A protein surface that mixes oily side chains with charged ones poses a chemical problem: a binder has to cover the hydrophobic parts without stripping water from polar groups and leaving them unpaired. The site on this target, a DUF7344 domain-containing protein from Halobacteria, was such a surface, and the starting design was a helical minibinder of 84 residues. All structures and binding effects described here were computed, and none was measured at the bench.

Target sequence: MEARTKSEMNEIFTLLRHPYRRYVLYHLIRESETVDFDTLTASLANWDADQPEESQTINSTTIEVQLRHMHLPKLADAGLITFAQDGQSIQLDGINGLSQFIDQAARIDGHAPPAAGD

Starting design: PPTRRERARDRALVRIGLREIAAAGTPEERERARRRAEALAERMASPVVRYAFLSMADILLAKLDKGRTFTLEQADEITEGFVP

Here is the predicted structure of the unmutated complex.
Amino acid sequence: MEARTKSEMNEIFTLLRHPYRRYVLYHLIRESETVDFDTLTASLANWDADQPEESQTINSTTIEVQLRHMHLPKLADAGLITFAQDGQSIQLDGINGLSQFIDQAARIDGHAPPAAGD
Amino acid sequence: PPTRRERARDRALVRIGLREIAAAGTPEERERARRRAEALAERMASPVVRYAFLSMADILLAKLDKGRTFTLEQADEITEGFVP
Repeated sequence: MEARTKSEMNEIFTLLRHPYRRYVLYHLIRESETVDFDTLTASLANWDADQPEESQTINSTTIEVQLRHMHLPKLADAGLITFAQDGQSIQLDGINGLSQFIDQAARIDGHAPPAAGD
Repeated sequence: PPTRRERARDRALVRIGLREIAAAGTPEERERARRRAEALAERMASPVVRYAFLSMADILLAKLDKGRTFTLEQADEITEGFVP
């Protein structure tokens, strides 16, 4: 298993300054390691609208464009996700050593953990 | 690679920084907490811990600026996660 360098870790944390890129990892780590684009887009839109500090409504089409053309390519380039062969979904990849940080950030960012029969 | 002693010191620095952020109730106090977090990060032995701590500090301070709350207990819980 290959360890990441200091430079690579710095790049990853720089990417995680954007909340949408953080949400993608929250979903993949805490809900499902594979997700289709439409489900991810809808889930992110709901999470984004539920943030109390967000005062504006963002439609899912705008989020889909950002995810497809900016955020997901950047996460893939950093080795954190891969695009599935079906062309409709993404998969978690290369997260070794980061999952505890992402889980803790998710708690602060208001990401609800998967239902456990509450 | 950081020693066991260096990891313990880094964790103590993280705890101080996150607790100061949690206690920052005004914009001025949050700016001071940000500067303190940067100073604490410079003293950390592990670059990975430094980057993770600064990223966490940015997230927390942004949430506090927007009116969210963050407790000392949450700060301590997050700090324990920096010790994998």

At the outset, the binder met the target mainly through its third helix. The stretch from Pro47 to Met56 lay against target residues including Met9, Phe13 and Phe101, while the later turns reached Arg22, Ile108 and Asp109. Each mutant was compared with the working design, the best one found up to that point.

I59Q greatly weakened predicted binding to the target. Binder Ile59, on the third helix, had rested against target Arg22, and with glutamine there the complex could not be modelled reliably. An arginine offers a hydrocarbon stalk as well as a charged tip, so isoleucine may have provided a nonpolar fit that an amide could not. The starting sequence remained the working design.

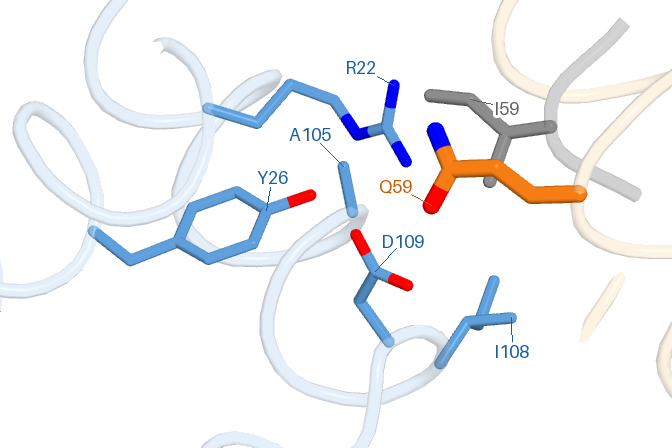
The I59Q replacement, with the old side chain in gray, the new one in orange, and target Arg22, Tyr26, Ala105, Ile108 and Asp109 in blue. Each close-up shows one of several predicted models, with close polar atoms joined by dashes; the discussion ignores those that don't recur across predictions.

Looked at M56R next. Predicted call: sharply reduced binding. In the middle of the third helix, binder Met56 had spread across target Phe101, Gln104, Ala105 and Ile108. The mutant gave no trustworthy arrangement of the two chains and was dropped. A likely reason was the cost of forcing a charge into a largely nonpolar patch that flexible, neutral methionine could fill.

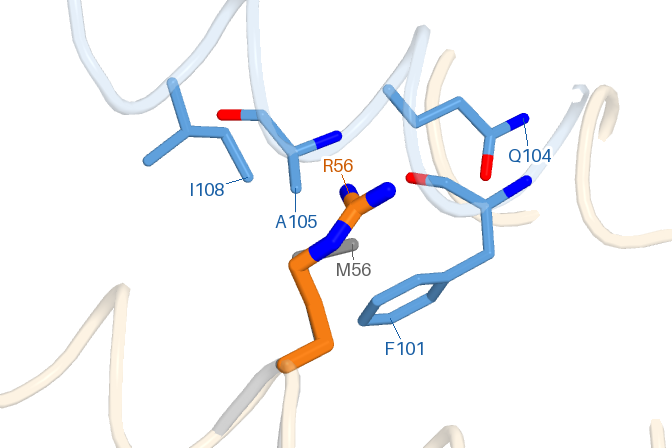
M56R laid onto the earlier design's pose, beside target Phe101, Gln104, Ala105 and Ile108.

With Y51F, the binder was predicted to hold the target far more avidly. Binder Tyr51, on the third helix, had touched target Met9, Asn10 and Phe13. Phenylalanine left Asn10, kept Met9 and Phe13, and reached Ile12, Leu16, Leu98 and Phe101. Without a hydroxyl needing water or a hydrogen-bond partner, the ring could apparently settle into this hydrophobic pocket. Binder Leu54 also met target Phe13 and binder Arg50 hydrogen-bonded to target Asn10, although binder Arg34 came near the like charge of target Arg17. This mutant became the working design.

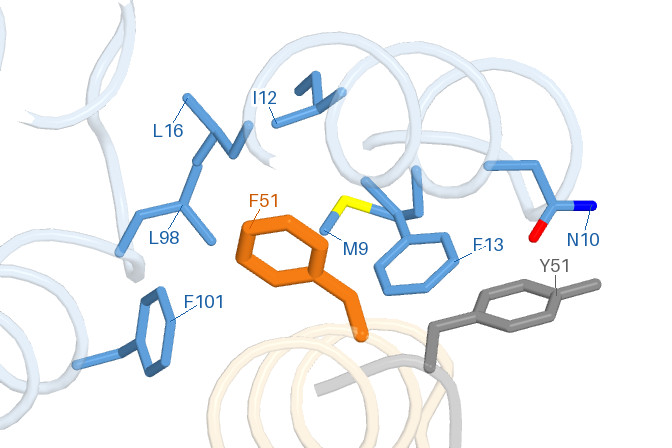
Y51F among target Met9, Asn10, Ile12, Phe13, Leu16, Leu98 and Phe101.

D58E substantially weakened computed binding. Binder Asp58, on the third helix, had leaned on target Phe13 and formed a salt bridge with target Arg17. Glutamate preserved both interactions and added packing against Arg17, but binder Phe51 lost touch with target Phe101. The extra methylene may have maintained the ion pair at the expense of the neighboring hydrophobic fit. Aspartate stayed.

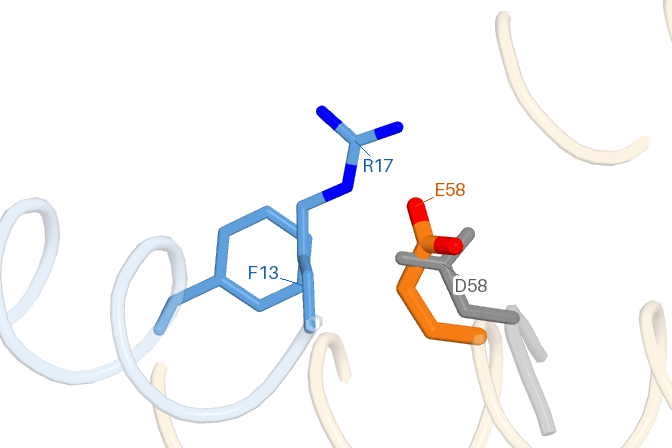
D58E beside target Phe13 and Arg17.

Looked at I59W, and the prediction was a steep reduction in binding. In the working design, binder Ile59 lay against target Arg22 and Ile108, whereas the tryptophan mutant could not be placed on the target with confidence. Taken with I59Q, this suggested that size and shape mattered here along with nonpolar character, and that a broad, rigid indole was too much to accommodate. Isoleucine was kept.

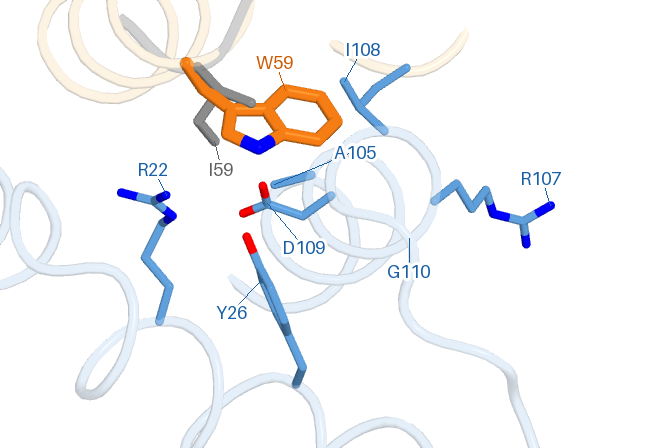
I59W laid onto the earlier design's pose, with target residues including Arg22, Tyr26, Ile108 and Asp109.

With A52M, the binder was expected to bind less avidly. Binder Ala52, on the third helix, had contacted target Phe101, and methionine reached only that same ring. The contacts did not explain the decline, though a long side chain that finds no new partner may give up freedom for little return. The replacement was set aside.

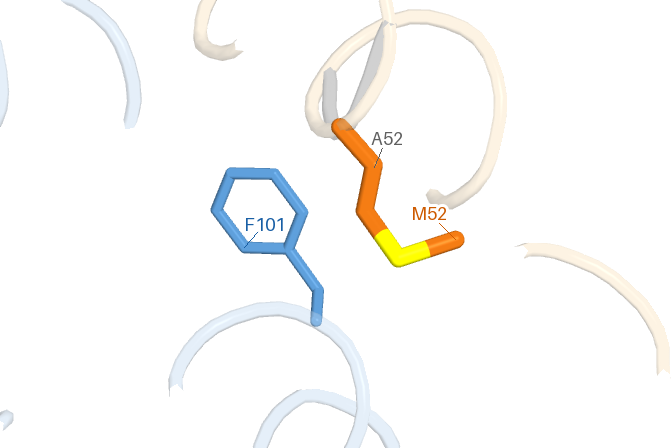
A52M next to target Phe101.

D58Q weakened modelled binding. Glutamine lay against target Phe13 and Arg17 but, being neutral, could not reproduce the salt bridge of binder Asp58. Binder Ile59 also lost target Ile108, and the separation of binder Arg34 from target Arg17 evidently did not compensate. Charge could not be the whole explanation, since glutamate had kept it and suffered a larger setback. Both replacements were longer than aspartate, whose short reach probably suited the site, and Asp58 remained.

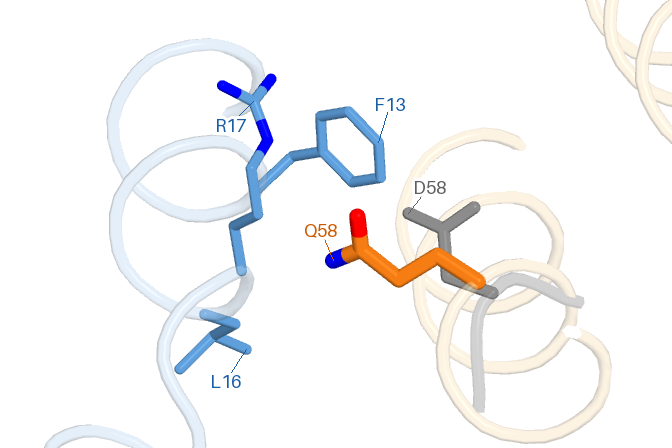
D58Q with target Phe13, Leu16 and Arg17.

Looked at L54F. Predicted call: reduced binding. Binder Leu54, on the third helix, had rested on target Phe13, while phenylalanine found no consistent partner. New contacts appeared elsewhere, including binder Ala52 with target Phe13, but binder Phe51 traded target Ile12 for the polar Asn10, and binder Arg50 lost its hydrogen bond. The stiffer ring seemed to disturb the packing around it, and it was not carried forward.

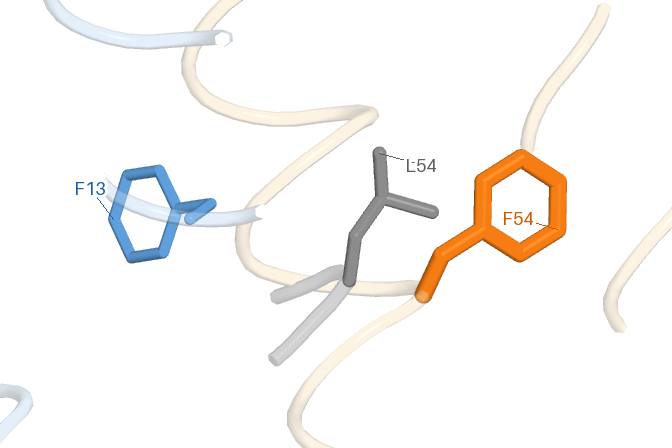
L54F near target Phe13.

With G81Y, the predicted hold on the target became far weaker. Binder Gly81, on the fourth helix, had only grazed target Gln100 and Gln104, and the mutant yielded no dependable complex. There may have been no room for an aromatic ring where the binder had carried no side chain, although no reliable contacts were available to confirm this. Glycine was retained.

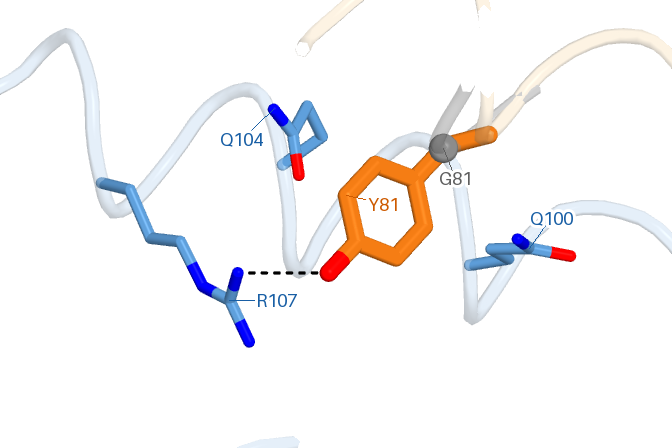
G81Y with target Gln100, Gln104 and Arg107.

K63V severely weakened predicted binding. Binder Lys63, late in the third helix, had hydrogen-bonded to Gln51 in a target loop and formed a salt bridge with target Asp109. Valine touched target Ile108 and Asp109 but could make neither polar interaction. The binder shifted, and although its Lys66 took over the bridge to Asp109, its Phe51 lost target Ile12 and Leu16. Lys63 thus appeared to help align the whole helix, and it stayed.

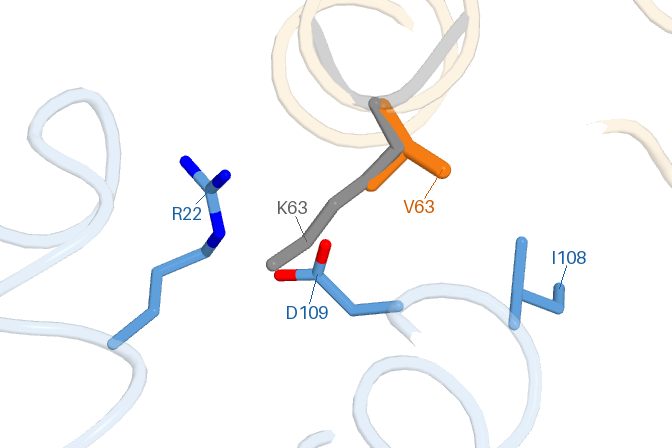
K63V with the old binder laid onto the new pose, near target Arg22, Ile108 and Asp109.

Looked at I78V, for which the computed result was reduced binding. Binder Ile78, on the fourth helix, had pressed against target Ile108 and made a backbone hydrogen bond with target Gln104. Valine, one carbon smaller, merely brushed those residues. It was probably too short to span the gap, and the working design did not change.

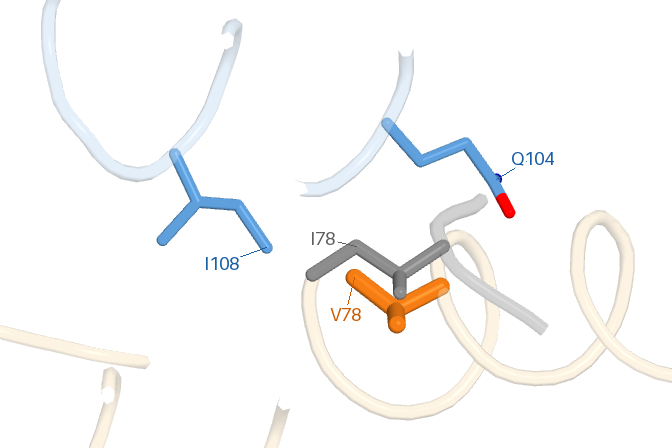
I78V beside target Gln104 and Ile108.

With I78Y, the binder was predicted to bind less avidly. Tyrosine preserved both the backbone hydrogen bond to target Gln104 and the contact with target Ile108, but binder Met56 came away from target Phe101. With a smaller and a larger side chain both falling short, the position seemed to favor the particular shape of isoleucine, which was kept.

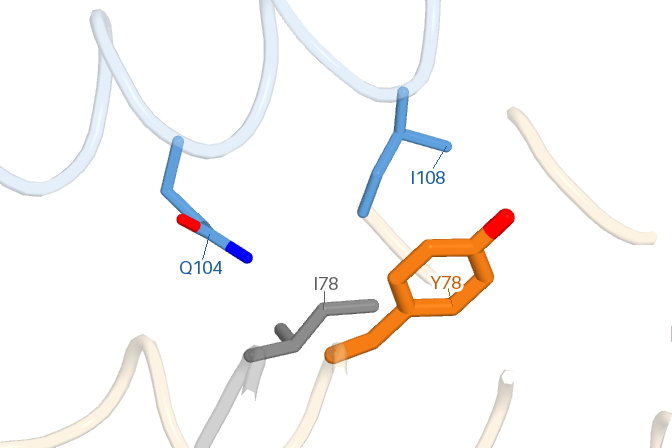
I78Y beside target Gln104 and Ile108.

F82L strengthened modelled binding. Binder Phe82, on the fourth helix, had made only glancing contact with target Gln104, whereas leucine reached target Phe101. The smaller, branched side chain may have fitted against that ring where a flat phenyl group could not. Binder Lys63 also gained contact with target Ile108, while the hydrogen bond from binder Arg50 to target Asn10 disappeared, suggesting that it was dispensable. The working design now carried Y51F and F82L.

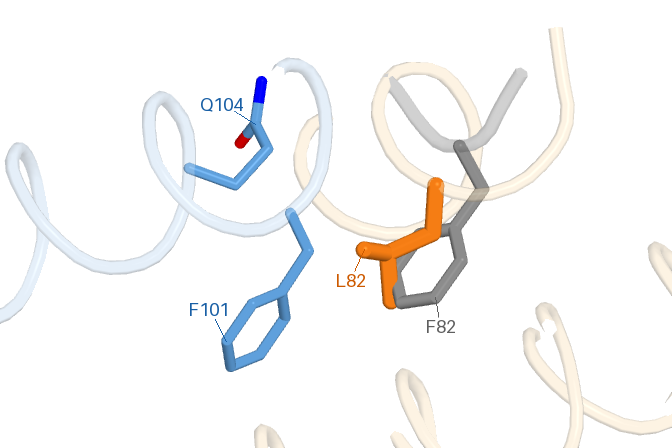
F82L with target Phe101 and Gln104.

Looked at K63V again, now alongside Leu82. Predicted call: greatly reduced binding. Valine kept the lysine's contacts with target Ile108 and Asp109 but forfeited the salt bridge and the hydrogen bond to target Gln51. Once more the binder moved, this time separating its Phe51 from target Met9 and its Ala52 from target Phe101. A new backbone hydrogen bond between binder Glu77 and target Gln104 did not rescue it. The repeat supported a positioning role for lysine, and the mutant was discarded.

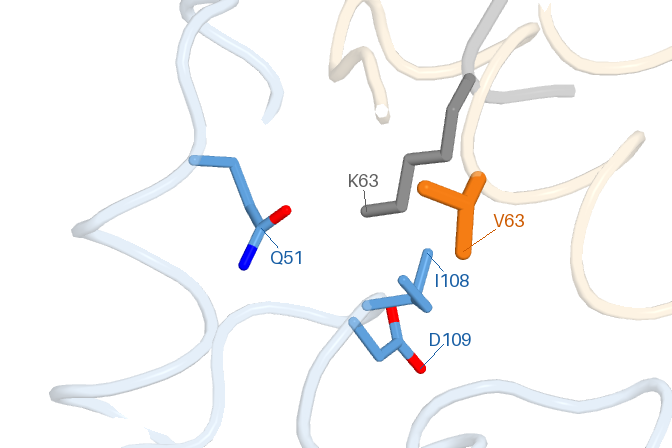
K63V with target Gln51, Ile108 and Asp109.

With S55T, the binder was expected to bind much more avidly. Binder Ser55, in the middle of the third helix, had touched target Phe13 and Phe101, and threonine touched only Phe101, so its own contacts did not explain the gain. Elsewhere, binder Pro47, Met56 and Ile59 picked up target Met9, Ile108 and Asp109, respectively. Binder Met56 lost target Phe101, and binder Lys63 and Arg68 lost their interactions with target Ile108. The added methyl group may have seated the helix more favorably overall. S55T joined the working design.

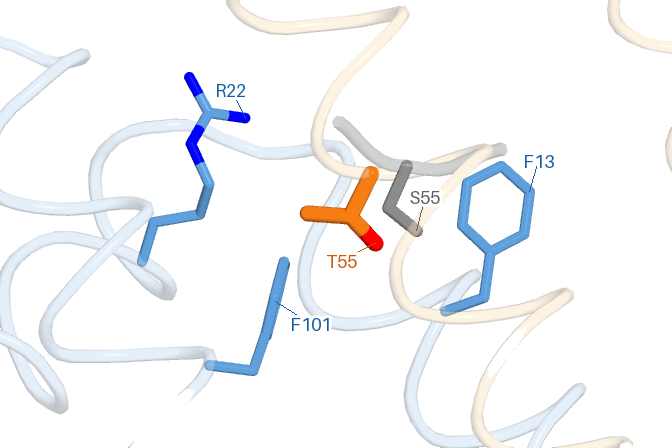
S55T among target Phe13, Arg22 and Phe101.

T55Y weakened predicted binding. Where binder Thr55 had met only target Phe101, tyrosine also reached Leu16, Arg22, Tyr26, Ile102 and Ala105, and hydrogen-bonded to Tyr26. Binder Arg50 gained target Lys6, but binder Ile59 lost target Arg22. The large ring may have won its contacts by crowding a well-placed neighbor, a reminder that touching more of the target need not mean fitting it better. Threonine stayed.

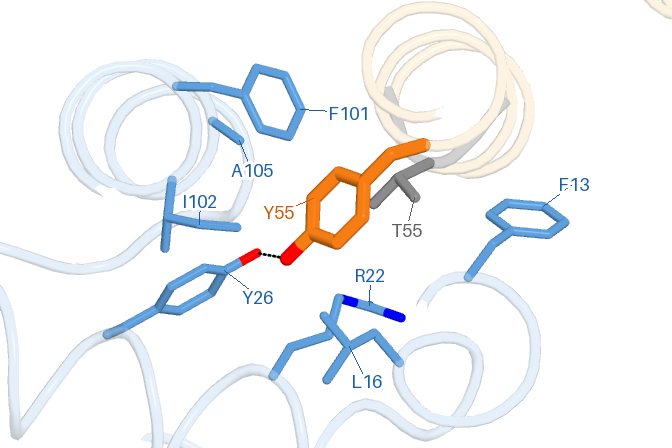
T55Y with target residues including Leu16, Arg22, Tyr26 and Phe101.

Looked at F51R, and the predicted call was a large loss of binding. Binder Phe51 had occupied the pocket lined by target Met9, Ile12, Phe13, Leu16, Leu98 and Phe101, while arginine touched only Asn10 and Phe13. The binder changed position, gaining some contacts in the middle of its third helix but losing others at its Pro47, Leu54 and Ile59. Like tyrosine, arginine lay by target Asn10, consistent with a pocket that disfavored polar tips. The replacement was rejected.

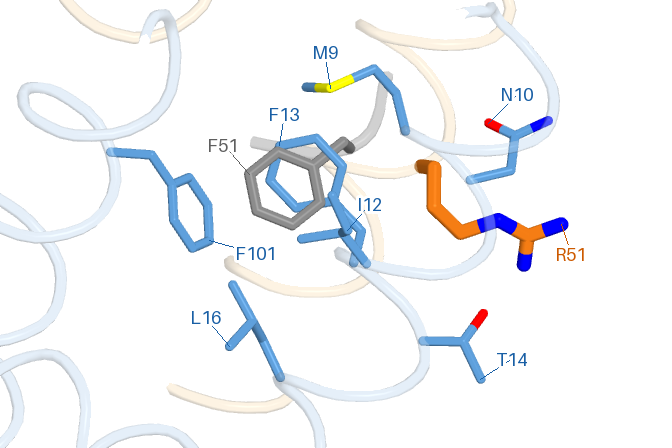
F51R with target residues including Met9, Asn10, Ile12, Phe13, Leu16 and Phe101.

The best design overall carried Y51F, S55T and F82L. It was predicted to bind far better than the starting design, and its interface was modelled with confidence.

Final design: PPTRRERARDRALVRIGLREIAAAGTPEERERARRRAEALAERMASPVVRFAFLTMADILLAKLDKGRTFTLEQADEITEGLVP

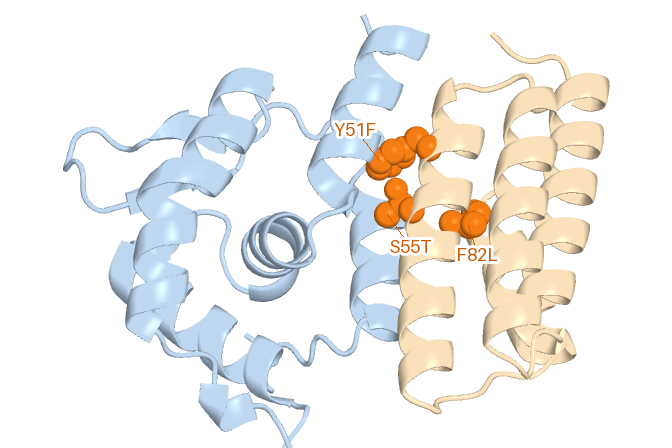
The whole final complex, with the target in pale blue, the binder in pale orange and the side chains that differ from the start as orange spheres.

For this target, the predictions favored a helix with a closely fitted hydrophobic face. They preferred phenylalanine at binder position 51, in the pocket around target Phe13 and Leu16, and compact side chains against target Phe101: alanine at binder position 52, threonine at 55 and leucine at 82. Binder Leu54 suited target Phe13, while binder Met56, Ile59 and Ile78 supplied medium-sized nonpolar groups around target Ile108. Beside that face, the favored charges were a short acid at binder position 58, opposite target Arg17, and lysine at 63, near target Asp109.

The predictions argued against polar or charged groups at binder positions 51, 56 and 59, and against bulky replacements at 52, 54, 55, 59, 78 and 81. They also disfavored lengthening the binder's Asp58, shortening its Ile78 or exchanging its Lys63 for valine. What they rewarded were modest changes of shape and polarity that let the binder settle against the target's hydrophobic patch.